Side chains and binding in an antibody against a Pseudomonas AraC/XylS-type protein

The target is an HTH araC/xylS-type domain-containing protein from Pseudomonas: MIAMASTHHDSTCAYHPPEAGSGASGGLAPWRERLAKQMILTHLAEGIPVARLAEACALSRSHFARAFKCTTGMTPQDWLRRQRLARAKELIRNSDLSLTRISLECGFYDQAHFSRLFTRLEGVNPMSWRLIGE

The starting binder is an antibody Fv: VH: EVQLVQSGAEVKKPGSSVKVSCKASGGSFGNSLMSWVRQAPGQGLEWMGGILPVLDKANYAQKFQGRVTITADESTSTAYMELSSLRSEDTAVYYCARLEANDDSLESVSWGQGTLVTVSS VL: NFMLTQPHSVSESPGKTVTISCTRSSGNIGENGIYWYQQRPGSAPTTVIYRDDERPSGVPDRFSGSIDSSSNSASLTISGLKTEDEADYYCQSRDSSRGRMVFGGGTKLTVL

Structure prediction before any mutation:
């Protein structure tokens, strides 16, 4: 059984190229990781199905999901949510856009969903976070 | 209703320190920006610094950096301001002010009653 | 960094209307909202306008706030002046960074 934290990867998650008679193992090859992350970032607001990421990486859906989690420590959906939150924080710091506008621009379902996720991950509501500044 | 109650007036000697408290009631203390503002006799309002209690994050005006420490205790809903190395020009009324935010908007600012700190030899 | 500039004093007769200006030196006047505080002699400030033009509960509707982007200024207007309105008035905005409150110099309103 592999014990993992989101920031730690054991050797079973390192990418291993295919060998004769066996397929690739572990995490994503570097080119697949770059492609998957770029596709998620390009489709940040609307999201992107795991099936499309897997297809672009020439992997089955289940293989892609396992390899992505092995490489990044989280699911593609969780990675997307974190990127959306990071973009939202950037907009809070660098604009005067309303939280409603920011949530929609970042692809959150609505402002209430955004605020709950932000508070869960940051420990403070988004408006208070805006107020204290840097 | 939000209320801010400050500690009583103090008379201090030059070179000493003073610590003023501000107890808040109502609302979410942790998510309130608690600011400290002073007013010297006959003068305007001067921002000293503020704290967001839930993050334990305090910011200070450059003028007071190194002499002022602002803290908060969520368990008692109380903010504190400590000013060290007191001088006669620190004689002023010290106010706390509270700005609470909900998810999408700001509330009005509430003010404490003020604390007179007199620095004399 | 910016400054907020207010006239030092204004005066007007009971029943009349007075306007107190608050001009921002750089950046946009409405960027973080404009707050107006009334301070009677010997008392703590109280909020009469928040977020440019909102009145807290208990503040009479003869108090109003506005902003003017073309002159980069905010205004507090008090109509139907009463002697009880005699006070110092401060405008305030927040600096976008560090949660800093920036106050105007204050305006002494005399009701004659």
């Amino acid at each position: 059984m592999i014990a993992m934290a989101s920031t730690h990867h054991d050797s079973t998650c390192a990418y291993h190229p295919p060998e004769a008679g066996s397929g690739a193992s572990g995490g994503l090859a570097p080119w697949r990781e770059r492609l998957a992350k770029q596709m998620i970032l390009t489709h940040l607001a609307e999201g992107i199905p795991v099936a499309r990421l897997a297809e672009a990486c020439a992997l089955s859906r289940s293989h892609f999901a396992r390899a992505f989690k092995c490489t990044t420590g989280m699911t593609p959906q969780d990675w997307l949510r974190r990127q959306r939150l990071a973009r939202a924080k950037e907009l809070i710091r660098n604009s005067d856009l309303s939280l409603t506008r920011i949530s929609l621009e970042c692809g959150f379902y609505d402002q209430a969903h955004f605020s709950r996720l932000f508070t869960r991950l940051e420990g403070v509501n988004p408006m208070s976070w805006r107020l204290i500044g840097e | 209703e939000v209320q801010l109650v400050q500690s009583g007036a103090e008379v201090k000697k030059p070179g000493s320190s003073v610590k003023v408290s501000c107890k808040a009631s109502g609302g979410s203390f942790g998510n309130s920006l608690m600011s400290w503002v002073r007013q010297a006799p006959g003068q305007g309002l001067e921002w000293m610094g503020g704290i967001l209690p839930v993050l334990d994050k305090a910011n200070y005006a450059q003028k007071f950096q190194g002499r002022v420490t602002i803290t908060a205790d969520e368990s008692t809903s109380t903010a504190y301001m400590e000013l060290s190395s007191l001088r006669s020009e620190d004689t002023a009324v010290y106010y706390c002010a509270r700005l609470e935010a909900n998810d999408d908007s700001l509330e009005s600012v509430s003010w404490g009653q003020g604390t007179l700190v007199t620095v004399s030899s | 960094n910016f400054m907020l500039t207010q006239p030092h004093s204004v005066s007007e007769s009971p029943g009349k209307t007075v306007t107190i200006s608050c001009t921002r030196s750089s950046g946009n006047i409405g960027e973080n909202g404009i707050y107006w505080y009334q301070q009677r002699p010997g008392s703590a400030p109280t909020t009469v306008i928040y977020r440019d033009d909102e009145r807290p509960s208990g503040v009479p509707d003869r108090f109003s706030g506005s902003i003017d982007s073309s002159s980069n200024s905010a205004s507090l207007t008090i109509s139907g002046l009463k002697t009880e309105d005699e006070a110092d008035y401060y405008c305030q905005s927040r600096d976008s960074s560090r949660g800093r409150m920036v106050f105007g110099g204050g305006t002494k309103l005399t009701v004659l």

Numbering is sequential along each chain. Binder residues carry a VH or VL label, and unlabelled residues belong to the target. At the start, VH CDR-H2 rests on Val124, Ser128 and Ile132 near the target's C terminus, while CDR-H3 covers Met127 and Leu131 and reaches Gln111.

None of these binders has been made or tested; all structures and binding effects are predictions. Each mutant is compared with the parent sequence, meaning the best design so far.

1. VH Leu99 to Met, Asn102 to Asp, Asp103 to Ser and Ser105 to Glu alter CDR-H3. VH Leu99 rests on Leu131, VH Asp103 contacts Gln111 and Ser115, and the other two graze Met127. Would these substitutions be expected to raise or lower binding? Lower it, most likely. The mutant has no reliable pose, so contacts cannot explain the loss.

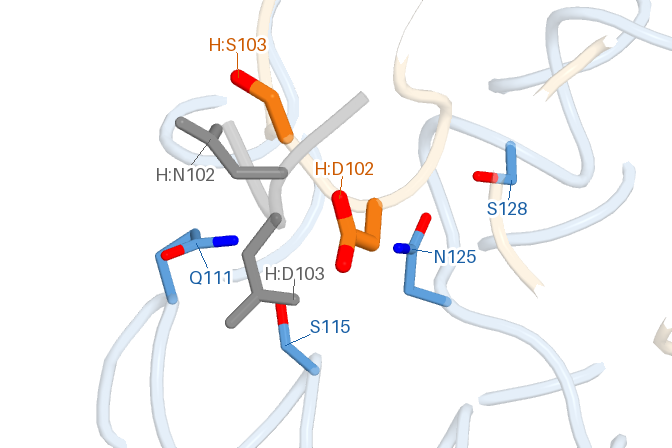
VH Asp103 to Ser and Asn102 to Asp are laid onto the parent's pose near Gln111, Ser115, Asn125 and Ser128, with old side chains gray, new ones orange and target residues blue. Each close-up shows one of several predicted models, with close polar atoms joined by dashes; the discussion ignores those that don't recur across predictions.

2. VH Val54 to Tyr enlarges a residue lying against Val124, and VH Asp103 to Asn neutralizes one whose backbone bonds to Gln111. Which is predicted to bind more tightly, mutant or parent sequence? The parent is. The mutant cannot be placed with confidence, leaving both added bulk and lost charge as possible causes.

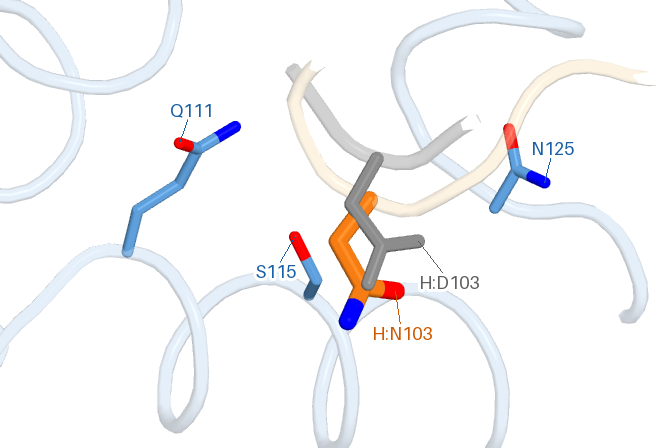
VH Asp103 to Asn is shown with Gln111, Ser115 and Asn125.

3. VH Leu33 brushes Leu131 and Ile132, while VH Ala101 touches Met127 and bonds to Asn125 through its backbone. Suppose we swap in VH Leu33 to Phe and Ala101 to Tyr. Is that an upgrade? No, a large predicted downgrade. No dependable pose emerges; perhaps there is too little room for the rings.

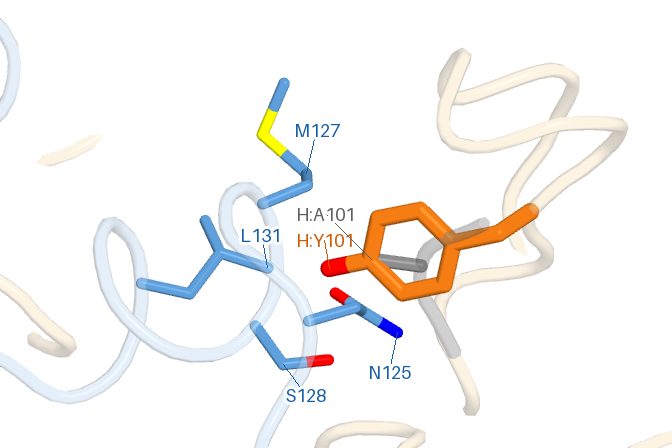
VH Ala101 to Tyr is shown with Asn125, Met127, Ser128 and Leu131.

4. VH Ser105 to Tyr and VL Glu31 to Ile replace residues that only skim Met127 and Asp96, respectively. True or false: this mutant binds less well than the parent sequence. False; it is predicted to bind better and becomes the parent. The pose shifts, setting VH Tyr105 on Ser98 and VL Ile31 on Asn94, with a backbone bond to Ser95. VH Asp104 gains hydrogen bonds to target Leu99 and Thr100, while VH Asn31 releases Asn125 and Ser128. Removing an acid near Asp96 may help, though neither substitution is tried alone.

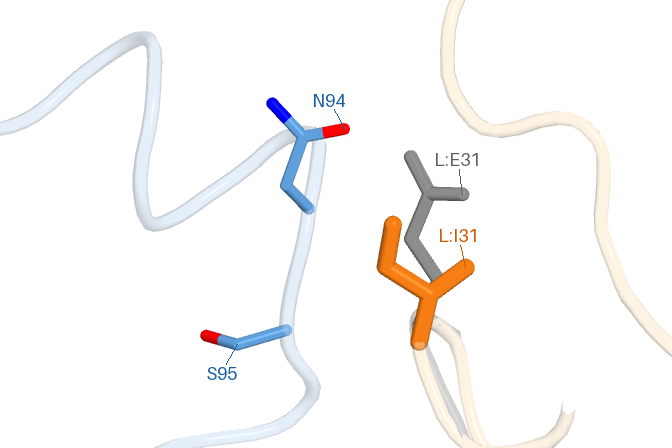
VL Glu31 to Ile is shown near Asn94 and Ser95, with the old binder laid onto the new pose.

5. VL Ser96 hydrogen-bonds to the backbone of Arg93, and VL Gly99 grazes Leu131 and Ile132. Should VL Ser96 to Arg with Gly99 to Asp raise or lower predicted binding? Lower it, and sharply. VL Asp99 meets Ile132, and VL Arg96 gains a backbone bond to Glu134 but lies against the like-charged Arg93. Losing the serine's compact fit may be the cost, with repulsion adding to it.

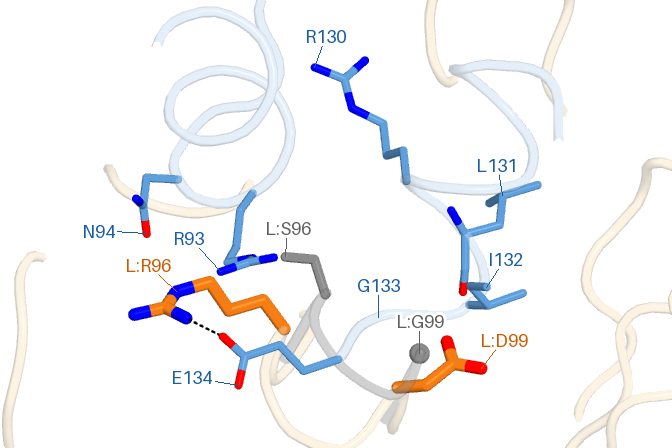
VL Ser96 to Arg and Gly99 to Asp are shown with Arg93, Asn94 and Arg130 through Glu134.

6. VL Ile31 to Tyr changes the residue contacting Asn94 and Ser95, and VL Ser96 to Asp changes the one bonded to Arg93. Does mutant or parent bind more tightly? The parent, by a wide computed margin. An acid might seem to suit Arg93, but the serine's bond is to the backbone. Without a trustworthy pose, the cause stays open.

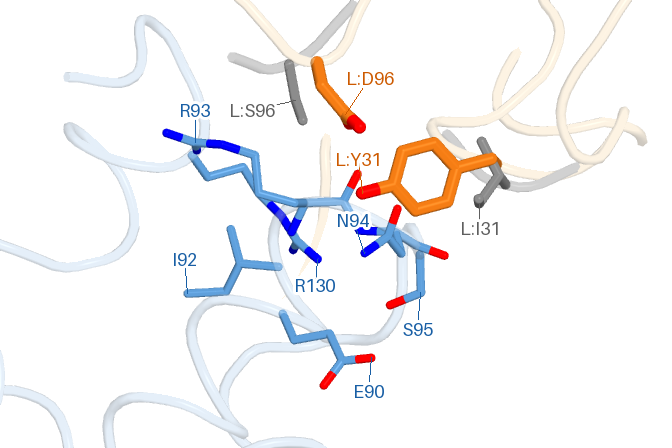
VL Ile31 to Tyr and Ser96 to Asp are laid onto the parent's pose near Arg93, Asn94, Ser95 and Arg130.

7. Suppose VL Arg51 to His, at a glancing contact with Asp96, accompanies VL Ser96 to Thr, at the bond to Arg93. Would binding improve? No, the prediction is a steep downgrade. VL His51 has no lasting contact, VL Thr96 loses the Arg93 bond, and the shifted pose breaks the bonds from VH Asp104 to target Leu99. Even an extra methyl may be unwelcome, although the histidine could share the blame.

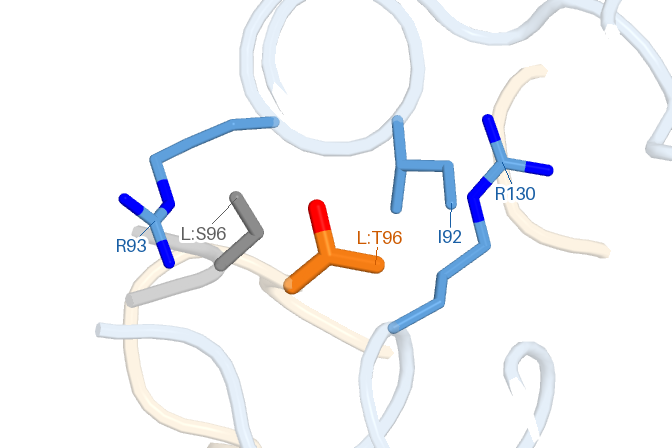
VL Ser96 to Thr is shown with Ile92, Arg93 and Arg130.

8. VH Asp104 hydrogen-bonds to target Leu99 and Thr100, while VL Asn32 lightly touches the stretch from Ile92 to Asp96. True or false: VH Asp104 to Phe with VL Asn32 to Met weakens binding. True, as modelled. The binder shifts, with the ring against target Leu99, Thr100, Gln111 and Phe114 and the methionine against Arg130. The new packing apparently fails to repay the lost hydrogen bonds.

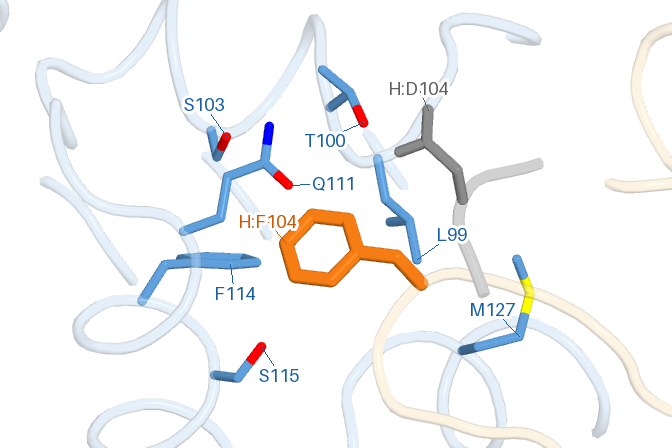
VH Asp104 to Phe is shown with target Leu99, Thr100, Gln111 and Phe114.

9. VH Ile51 to Phe and Ala58 to Tyr put rings at two positions that scarcely reach Ile132. Which binds more tightly, mutant or parent? Neither; they look about equivalent in prediction, and the parent stays. VH Phe51 makes no steady contact and VH Tyr58 only brushes Ile132, suggesting that both are too peripheral to matter much.

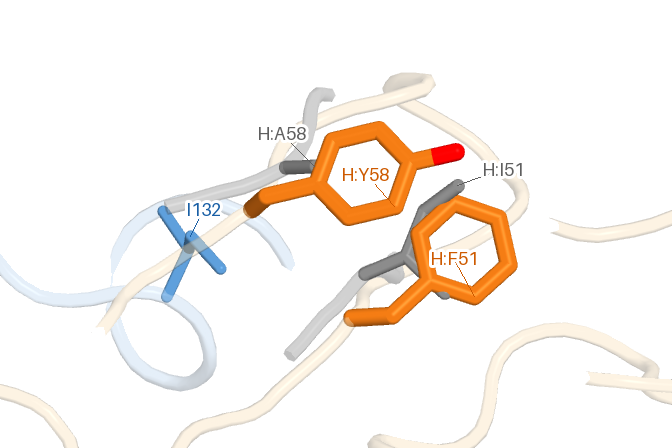
VH Ala58 to Tyr and Ile51 to Phe are shown with Ile132.

10. VH Asn31 grazes Leu131, VH Glu100 has no stable contact, VL Ile31 holds Asn94 and Ser95, and VL Asn32 skims the same region. Would VH Asn31 to Tyr and Glu100 to Asp, plus VL Ile31 to Gly and Asn32 to His, be an upgrade? Yes, a predicted upgrade, and all four carry forward. VH Tyr31 bonds to Asn125 and leans on Met127, VL Gly31 pairs backbones with Asp96, and VL His32 bonds to Asp96 and the Arg93 backbone. VH Asp100 remains unengaged. The two polar rings plausibly help by combining packing with hydrogen bonding, but the credit cannot be divided.

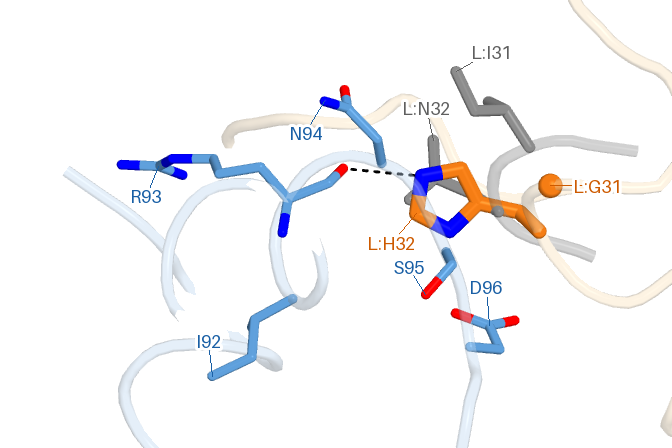
VL Asn32 to His and Ile31 to Gly are shown with Ile92 through Asp96.

11. VH Asp104 to Phe again replaces the partner of target Leu99 and Thr100, now with VL Ser96 to Asn, where the serine just reaches Arg93 and Asn94. Is binding expected to rise or fall? To fall a long way. The ring packs as before, VL Asn96 only grazes Arg93, and the altered pose costs VH Lys57 a salt bridge with Glu134. The missing aspartate bonds are again a likely contributor.

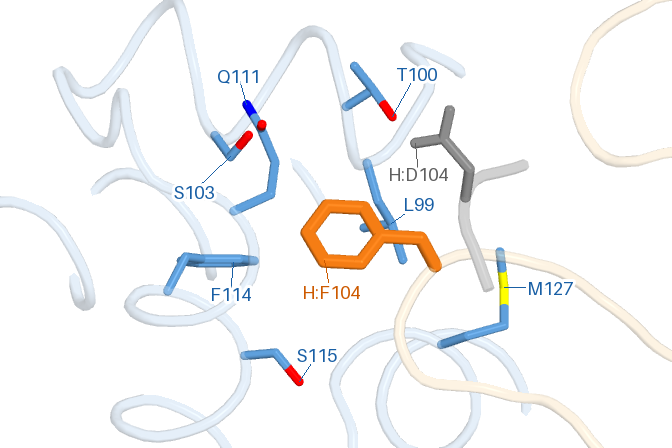
VH Asp104 to Phe is shown among target Leu99, Thr100, Gln111 and Phe114.

12. VL Arg94 to Glu reverses the charge of a residue bonded to the Arg130 backbone, and VL Ser96 to Trp enlarges one skimming Arg93 and Asn94. Which is the tighter predicted binder, mutant or parent? The parent, by far. In a shifted pose, VL Glu94 rests on Leu131 and VL Trp96 on Asp96 and Arg130, while VH Lys57 comes near the like-charged Arg93. The lost bond and extra bulk may both unseat the binder.

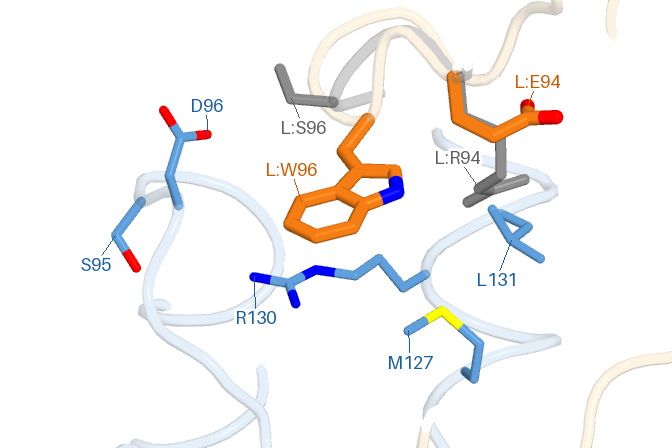
VL Ser96 to Trp and Arg94 to Glu are shown near Asp96, Arg130 and Leu131, with the old binder laid onto the new pose.

13. VH Leu52 covers Ser128, Leu131 and Ile132, and VH Asn59 touches Ile132 and bonds to its backbone. Suppose we try VH Leu52 to His and Asn59 to His. Is that an upgrade? No, more of a wash in predicted binding, so the parent stays. Both histidines preserve those contacts, which probably explains the tolerance, and a new bond from VH His52 to Ser128 brings no evident gain.

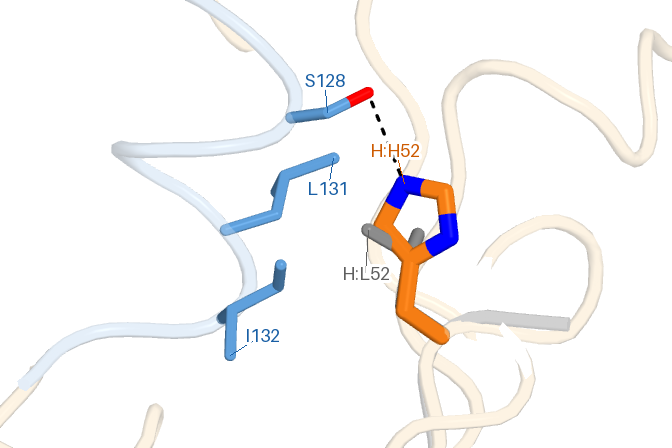
VH Leu52 to His is shown with Ser128, Leu131 and Ile132.

14. VH Tyr105 lies on Ser98, and VL Gly31 pairs backbones with Asp96. True or false: with VH Tyr105 to Ile and VL Gly31 to Ile, binding falls short of the parent's. False; it is predicted to improve, and this mutant becomes the parent. Both contacts survive, and VL Ile31 adds packing against Ser95 and Leu97. That may outweigh the loss of the salt bridge from VH Lys57 to Glu134, though either isoleucine could be responsible.

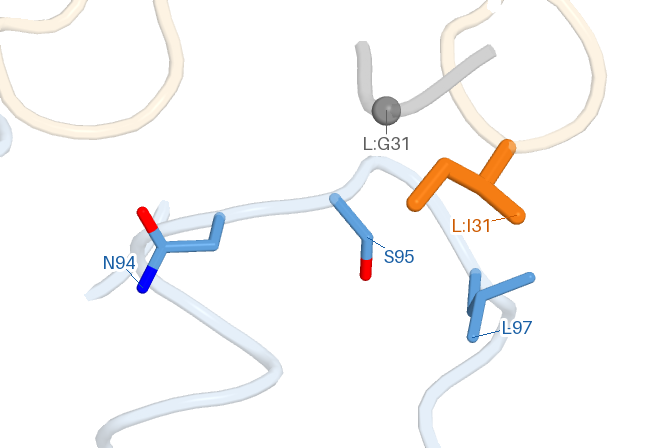
VL Gly31 to Ile is shown with Asn94, Ser95 and Leu97.

15. VL Ile31 spans Ser95 to Leu97, VL His32 now only brushes that loop, VL Gly33 bonds to Asp96 through its backbone, and VL Asp52 has no steady contact. Would VL Ile31 to Ser, His32 to Asn, Gly33 to His and Asp52 to Asn raise or lower predicted binding? Neither, most likely, and the parent is kept. The backbone bonds persist and VL Asn52 stays unengaged. New Asp96 contacts from VL Asn32 and VL His33 may offset the lost isoleucine packing.

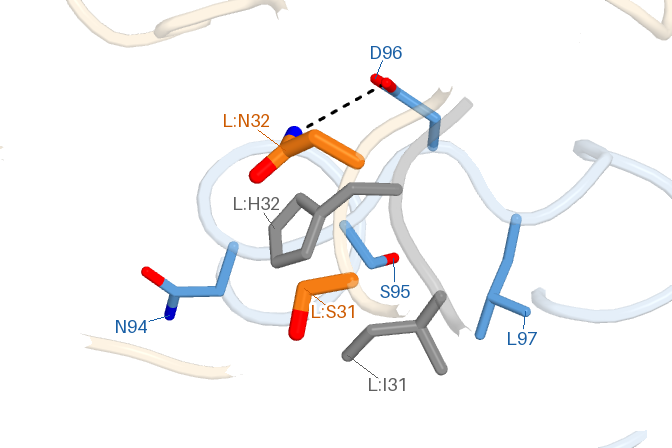
VL Ile31 to Ser and His32 to Asn are shown with Asn94 through Leu97.

16. VH Leu52 to Ile reshapes the side chain over Ser128, Leu131 and Ile132, and VH Asp103 to Glu lengthens the residue bonded to Gln111. Which binds more tightly, mutant or parent? The parent is predicted to. VH Glu103 keeps the backbone bond, but VH Ile52 leaves Ser128, and VH Leu99 and VH Ala101 slip off Leu131. Looser packing on this helix is a plausible cause.

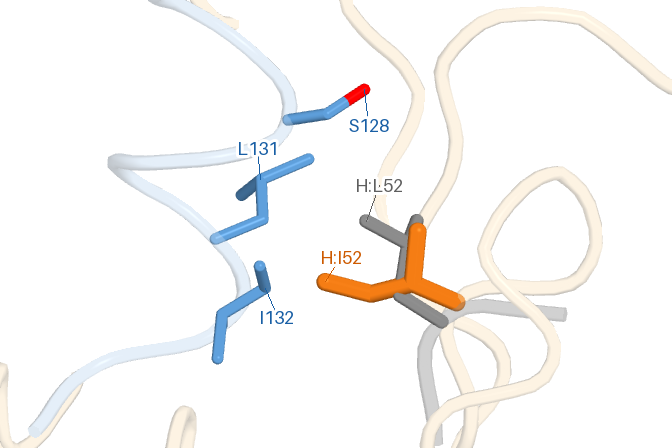
VH Leu52 to Ile is shown with Ser128, Leu131 and Ile132.

The best design is mutant 14, which has a confidently modelled interface and is predicted to bind far better than the start. It carries VH Asn31 to Tyr, Glu100 to Asp and Ser105 to Ile, with VL Glu31 to Ile and Asn32 to His: VH: EVQLVQSGAEVKKPGSSVKVSCKASGGSFGYSLMSWVRQAPGQGLEWMGGILPVLDKANYAQKFQGRVTITADESTSTAYMELSSLRSEDTAVYYCARLDANDDILESVSWGQGTLVTVSS VL: NFMLTQPHSVSESPGKTVTISCTRSSGNIGIHGIYWYQQRPGSAPTTVIYRDDERPSGVPDRFSGSIDSSSNSASLTISGLKTEDEADYYCQSRDSSRGRMVFGGGTKLTVL

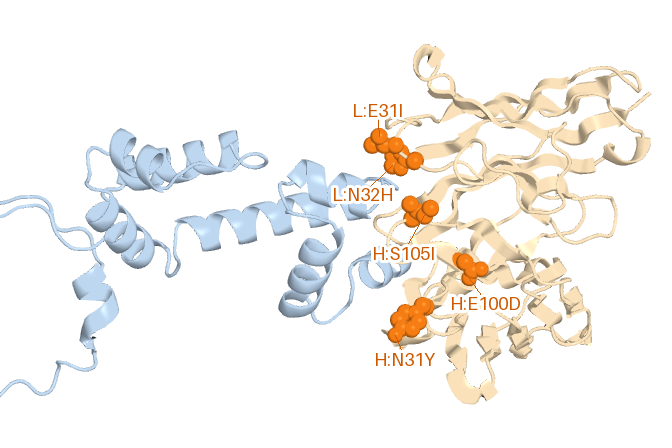
The final complex has the target in pale blue, the binder in pale orange and side chains that differ from the start as orange spheres.

The predictions favor a binder that holds two neighboring surfaces. On the helix bearing Met127, Leu131 and Ile132, they favor modest nonpolar side chains: leucines at VH 33, 52, 99 and 106 and alanine at VH 101, with histidine tolerated at VH 52. Along Ser95 to Thr100, they favor hydrogen bonds flanked by packing. VH Asp104 bonds to target Leu99 and Thr100, VL Arg94 forms a salt bridge with Asp96, and isoleucines at VH 105 and VL 31 cover the loop, although VL 31 also accepts small residues when its neighbors change.

The predictions also favor keeping VL Ser96 small and polar and retaining VH Asp103, since every mutant that replaces either fares worse. Best avoided are rings at VH 33, 101 and 104 and an acid at VL 94, bearing in mind that each is tried only alongside another substitution.